Designing a nanobody against ubiquitin from Sulfolobaceae

Target, ubiquitin: MIKIVLKGPLVSQIGKREIEINATSIFEALSSIDNGKSILIDRNNKIRAGYIILVNGKDWRMLESNYLQPNDIIEIIPVNHGG

Starting nanobody, numbered sequentially along the chain: QVQLVESGGGLVQAGGSLRLSCAASGYTSGISDMGWYRQAPGKERELVAGISIRSGRTYYADSVKGRFTISRDNAKNTVYLQMNSLKPEDTAVYYCAAYDKEDGGRMYWGQGTQVTVSS

Folding the sequences together gives this model.
Amino acid sequence: MIKIVLKGPLVSQIGKREIEINATSIFEALSSIDNGKSILIDRNNKIRAGYIILVNGKDWRMLESNYLQPNDIIEIIPVNHGG
Amino acid sequence: QVQLVESGGGLVQAGGSLRLSCAASGYTSGISDMGWYRQAPGKERELVAGISIRSGRTYYADSVKGRFTISRDNAKNTVYLQMNSLKPEDTAVYYCAAYDKEDGGRMYWGQGTQVTVSS
């Protein structure tokens, strides 16, 4: 079970502040939130720019692997930089 | 671009074995993880086994632990899934996946290979 914490405008876009899901990778977790709407993942299966994504407080790019552990917390923070 | 070519699927009797292969080609230098997912009819796609390219650390779903082994041939950019003691519940389409952390977290998928385990 993974906990996802949404921030800023994302709360309104998704309709929830916190979500608990079963996911085993960062990509799976983000895809589940997107639910086909391409909010977080683009049409080329890439994570969209404009978000800070933290796993237990650490940026996803600094993690050694894409895989998650039970009770991991993902925070998704939109950043407003014009693009 | 990364291309993934899968092989090794088929029909096998319960208790049997299969070995899946997945060869990655193209611009592979940014791939940080490779693995196998499966999707059975009426179920969500699930991670079966994964391997971190730099560390060699492996992950297995509980349902396959002790029966399946993921391995990698660094010289060939190829990962293998050795599936032993197969059960009818292992029947699914198996997809190779590669995660390119350096290309915005892009996930690449193979075409899928059918594994059917008969009793």

All structures and outcomes here are computed predictions, and none has been tested by experiment.

1. Problem: What happens when the starting nanobody takes G to S at position 35 in CDR1 and R to Y at position 106 in CDR3? Solution: The pair scores below the start, which remains the template, the best design so far. Neither design docks reliably, and the two mutations' effects cannot be separated.

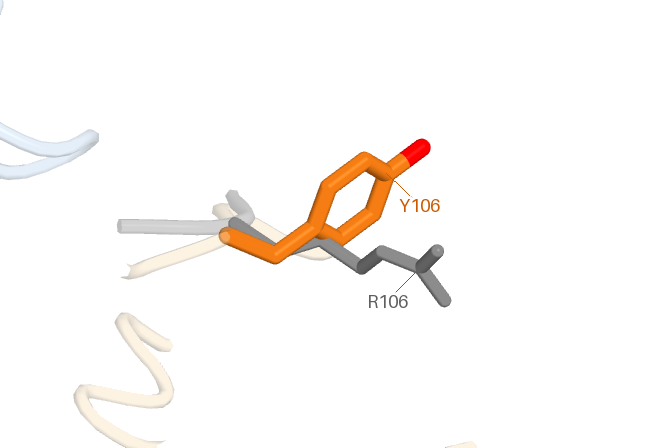
R to Y at 106, with the old binder overlaid on the new pose and no target residue near enough to draw; close-ups show old side chains gray, new ones orange and target residues blue. The close-ups each come from a single predicted structure, whose polar contacts are dashed; only those that persist from model to model count as bonds in the text.

2. Problem: How does G to W at position 105 in CDR3 fare? Solution: It is predicted to weaken binding and is dropped. Tryptophan adds bulk and restricts the backbone, but without a dependable pose the cause is unknown.

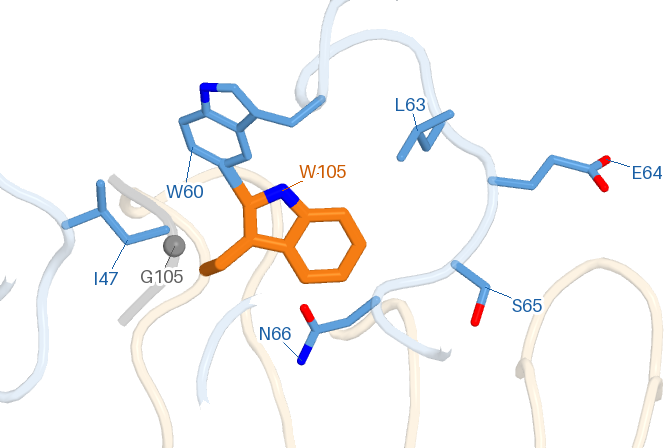
G to W at 105, with target I47, W60 and N66 among the residues drawn.

3. Problem: What about G to L at position 105? Solution: It scores about level with the template, so glycine stays. This smaller hydrophobic side chain also leaves the pose unsettled.

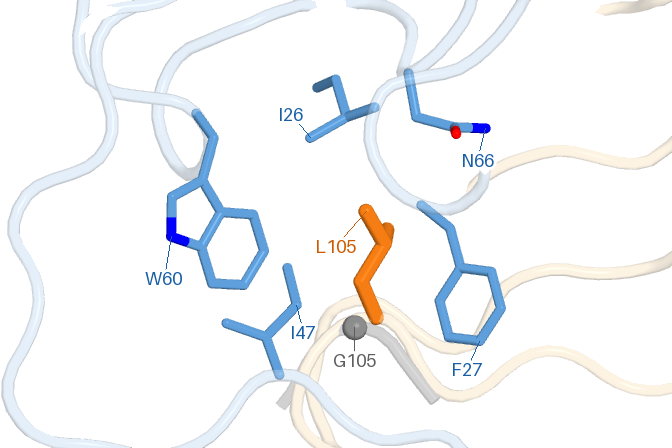
G to L at 105, with target F27, I47 and W60 among the residues drawn.

4. Problem: What does G to V at position 50 in CDR2 do? Solution: It is computed to be unfavorable and is discarded. Docking is uncertain before and after, so contacts offer no explanation.

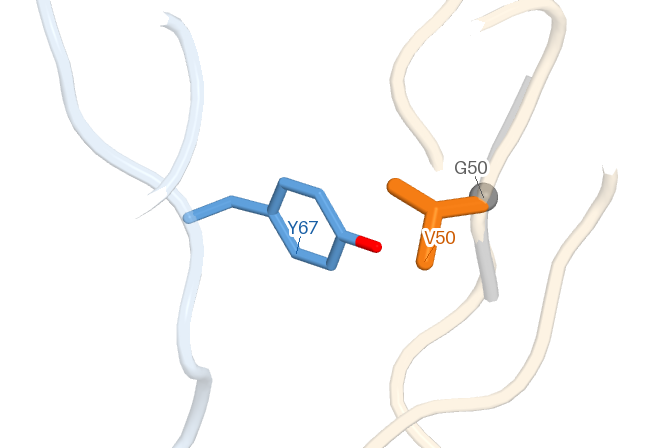
G to V at 50, with target Y67.

5. Problem: How does D to N at position 33 in CDR1 compare? Solution: Predicted binding is weaker, and aspartate stays. The mutation removes a negative charge at similar size, but there is still no reliable interface to interpret.

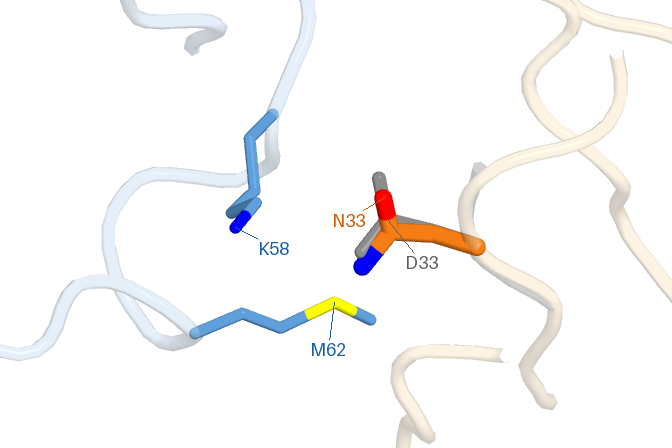
D to N at 33, with the old binder overlaid on the new pose and target K58 and M62.

6. Problem: What follows from G to Q at position 104 in CDR3? Solution: It is predicted to strengthen binding and becomes the template. A credible pose appears, with Q104 resting against target K46 and forming a backbone-to-backbone hydrogen bond with target I47. Glycine could make that bond too, so glutamine probably contributes packing and a less flexible loop.

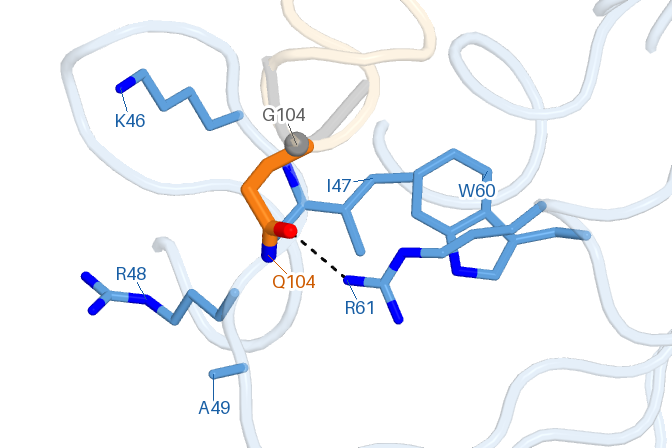
G to Q at 104, with target K46, I47 and W60 among the residues drawn.

7. Problem: How does R to W at position 106 fare? Solution: It scores far below the template and is dropped. R106 lies against target K46, despite their like charges, and hydrogen bonds to the backbone of target N44. With tryptophan the pose becomes unreliable, perhaps because a rigid ring cannot reproduce arginine's flexible, polar reach.

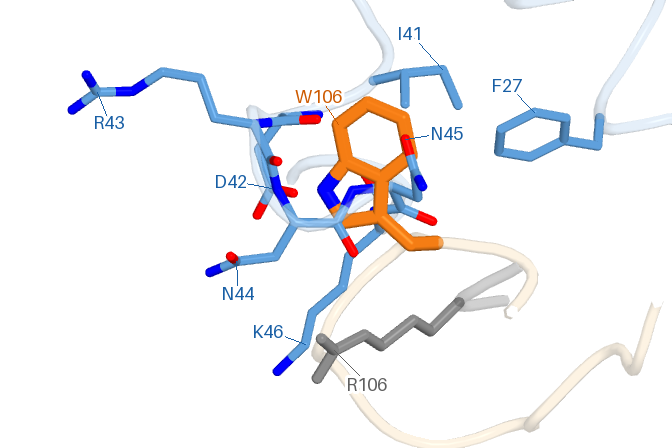
R to W at 106, overlaid on the earlier pose, with target N44, N45 and K46 among the residues drawn.

8. Problem: What does S to K at position 55 in CDR2 do? Solution: It is predicted to boost binding and is kept. Serine's hydrogen bond to target E64 gives way to lysine packing there, with no salt bridge. Binder S52 now packs against and hydrogen bonds to E64, and binder D33 hydrogen bonds to target Y67, so the benefit may be indirect.

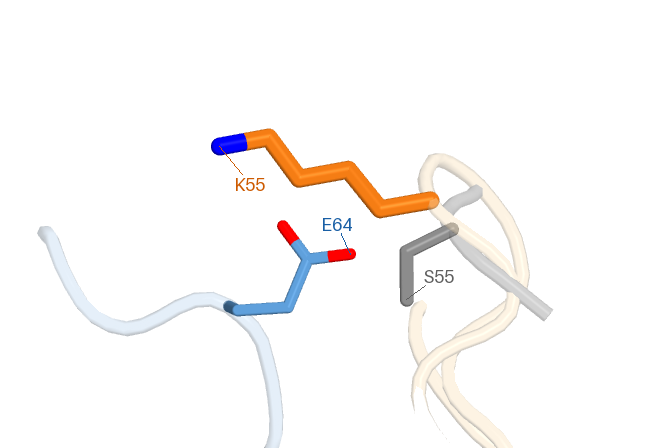
S to K at 55, with target E64.

9. Problem: How does S to N at position 32 in CDR1 compare? Solution: It scores above the template and replaces it. Both residues only graze target E64, so their own contacts do not explain the gain. Elsewhere, binder Y99 settles against target S65, while binder Y59 loses its hydrogen bond to that serine.

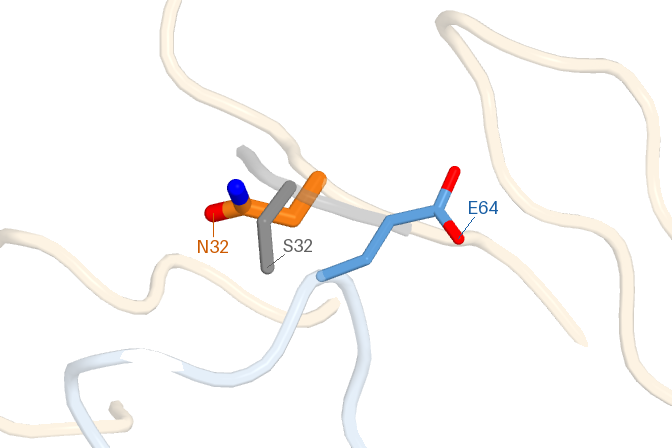
S to N at 32, with target E64.

10. Problem: What happens with Y to K at position 99 in CDR3? Solution: Predicted binding is much weaker, so tyrosine stays. Y99 packs against target S65 and N66, whereas the lysine variant has no dependable pose. A broad ring probably supports this loop better than a thin, charged chain.

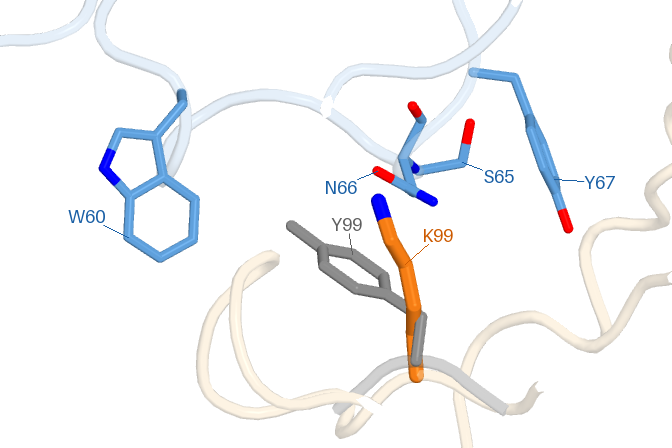
Y to K at 99, overlaid on the earlier pose, with target W60, S65, N66 and Y67.

11. Problem: What comes of S to V at position 52 in CDR2 together with M to F at position 107 in CDR3? Solution: The pair is computed to be favorable, and both enter the template. V52 packs against target E64, which serine by now only brushes. F107 keeps methionine's contact with target F27 and its backbone pairing with target N45, loses another hydrogen bond to N45, and reaches target N66. Fuller packing may explain the gain, but neither mutation can be credited alone.

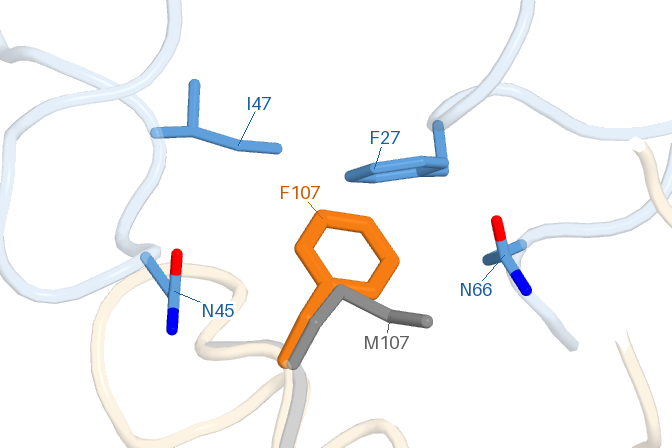
M to F at 107, with target F27, N45, I47 and N66.

12. Problem: What does K to S at position 55, restoring the original residue, do? Solution: It is predicted to strengthen binding and is carried forward. K55 now hardly meets target E64, and serine makes no lasting contact, but binder V52 gains packing against target S65 and Y67. Compared with round 8, this suggests that the preferred residue here depends on its neighbors.

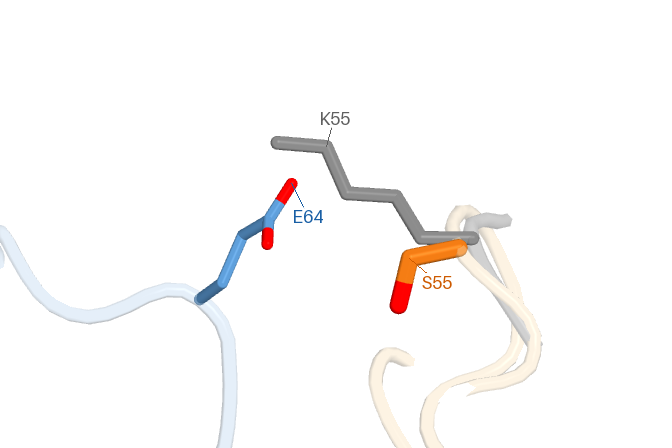
K to S at 55, with target E64.

13. Problem: How does D to E at position 103 in CDR3 fare? Solution: It is predicted to diminish binding and is dropped. D103 forms a salt bridge with target K46, while glutamate holds no stable contact, probably because its extra carbon misplaces the charge. Binder G105 and F107 gain contacts with target I47, but binder V52 and Y99 lose packing around target S65.

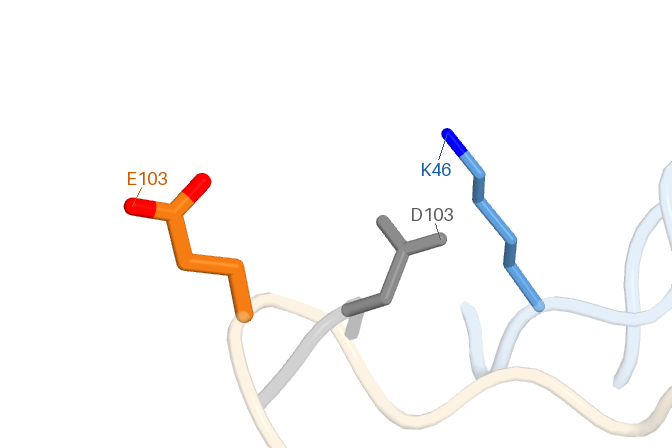
D to E at 103, with target K46.

14. Problem: What about G to W at position 35 in CDR1? Solution: It scores far below the template, and glycine stays. G35 lightly touches target Y67, and with tryptophan the docking turns uncertain. The large ring likely takes space that Y67 needs.

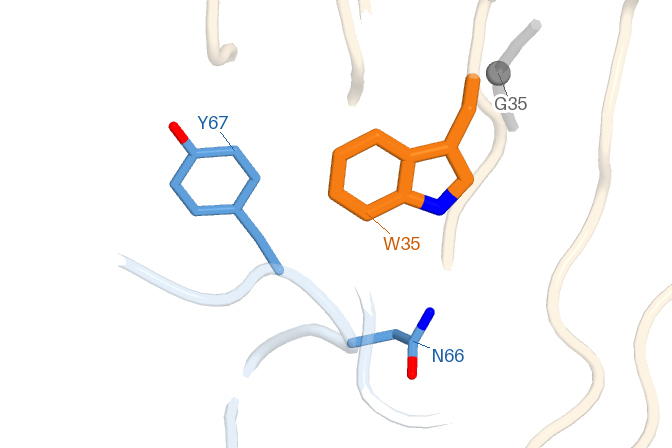
G to W at 35, with target N66 and Y67.

15. Problem: What follows from R to A at position 106? Solution: It is computed to be strongly unfavorable and is discarded. Alanine still packs against target K46 and removes the like-charge pairing. However, binder D33 loses contacts with target S65 and N66, and binder Y37 leaves target F27, despite a new salt bridge from binder R57 to target E64. Together with round 7, this suggests that arginine helps position the wider interface.

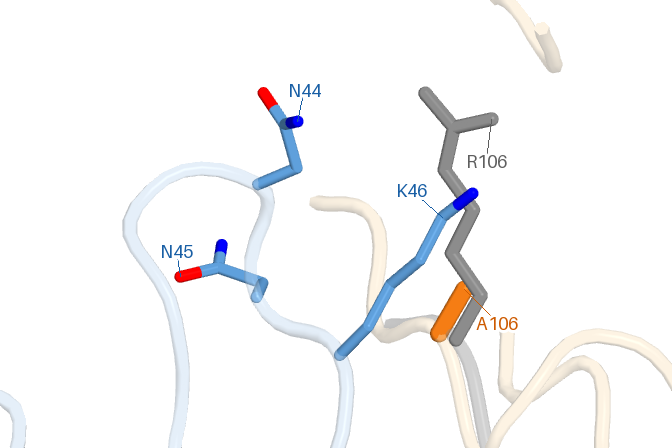
R to A at 106, with target N44, N45 and K46.

16. Problem: What happens with G to A at position 105 plus F to S at position 107? Solution: Predicted binding is far weaker, and neither is kept. G105 skims target N45, K46, I47 and W60, while F107 packs against target F27, N45 and N66. The variant has no reliable pose. Losing the ring or crowding the loop could each be responsible.

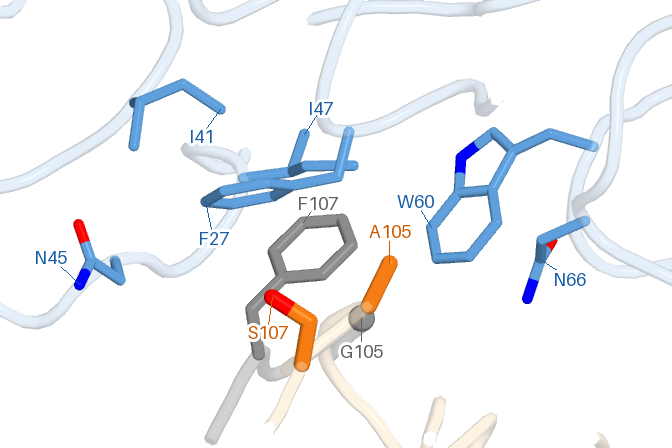
F to S at 107 and G to A at 105, with target F27, N45, I47 and N66 among the residues drawn.

17. Problem: How does R to G at position 57 in CDR2 compare? Solution: It is predicted to diminish binding sharply, so arginine stays. R57 only grazes target Q69, and glycine makes no lasting contact, which hardly explains so large a drop. A looser loop may shift the pose: binder Y37 moves from target F27 to E28, binder L47 loses its backbone hydrogen bond to E28, and binder V52 leaves target S65.

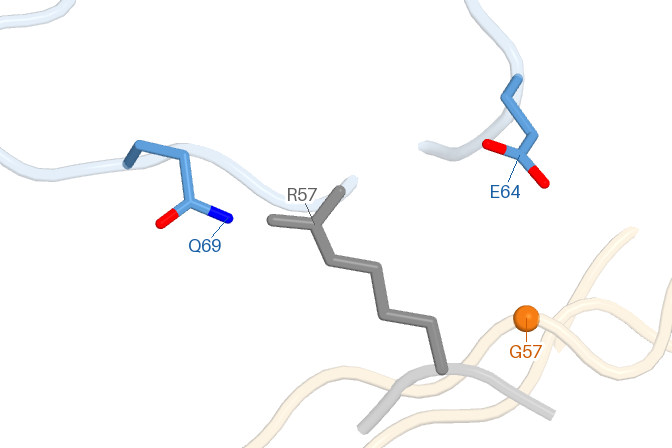
R to G at 57, with target E64 and Q69.

The best design is the template from round 12. It carries N32, V52, Q104 and F107, scores far above the start and has a confidently predicted interface.

Final nanobody: QVQLVESGGGLVQAGGSLRLSCAASGYTSGINDMGWYRQAPGKERELVAGIVIRSGRTYYADSVKGRFTISRDNAKNTVYLQMNSLKPEDTAVYYCAAYDKEDQGRFYWGQGTQVTVSS

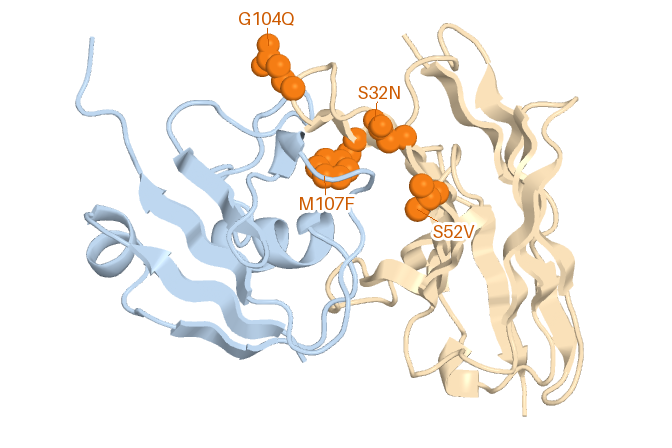
The final complex, with the target pale blue, the binder pale orange and side chains that differ from the start as orange spheres.

The predictions favor a binder that covers three neighboring patches. Along target N45 to I47, they favor backbone pairing from binder positions 104 and 107, with Q104 and R106 lying against target K46 and the short acid D103 meeting its charge. At target F27, they favor aromatic packing, supplied by binder F107 and framework residues Y37 and W109. Around target S65 to Y67, they favor hydrogen bonds from binder D33, ring packing from Y59 and Y99, hydrophobic contact from L47 and V52, and room left by G35.

In the binder, the predictions disfavor bulk at 35, lysine at 99, a longer acid at 103, tryptophan or alanine at 106, glycine at 57, and alanine at 105 combined with serine at 107. Position 55 depends on context, with serine favored in the final setting. They also argue against judging a mutation by one added bond or one removed repulsion, since such gains here can accompany lost packing at target F27 or S65 and weaker predicted binding.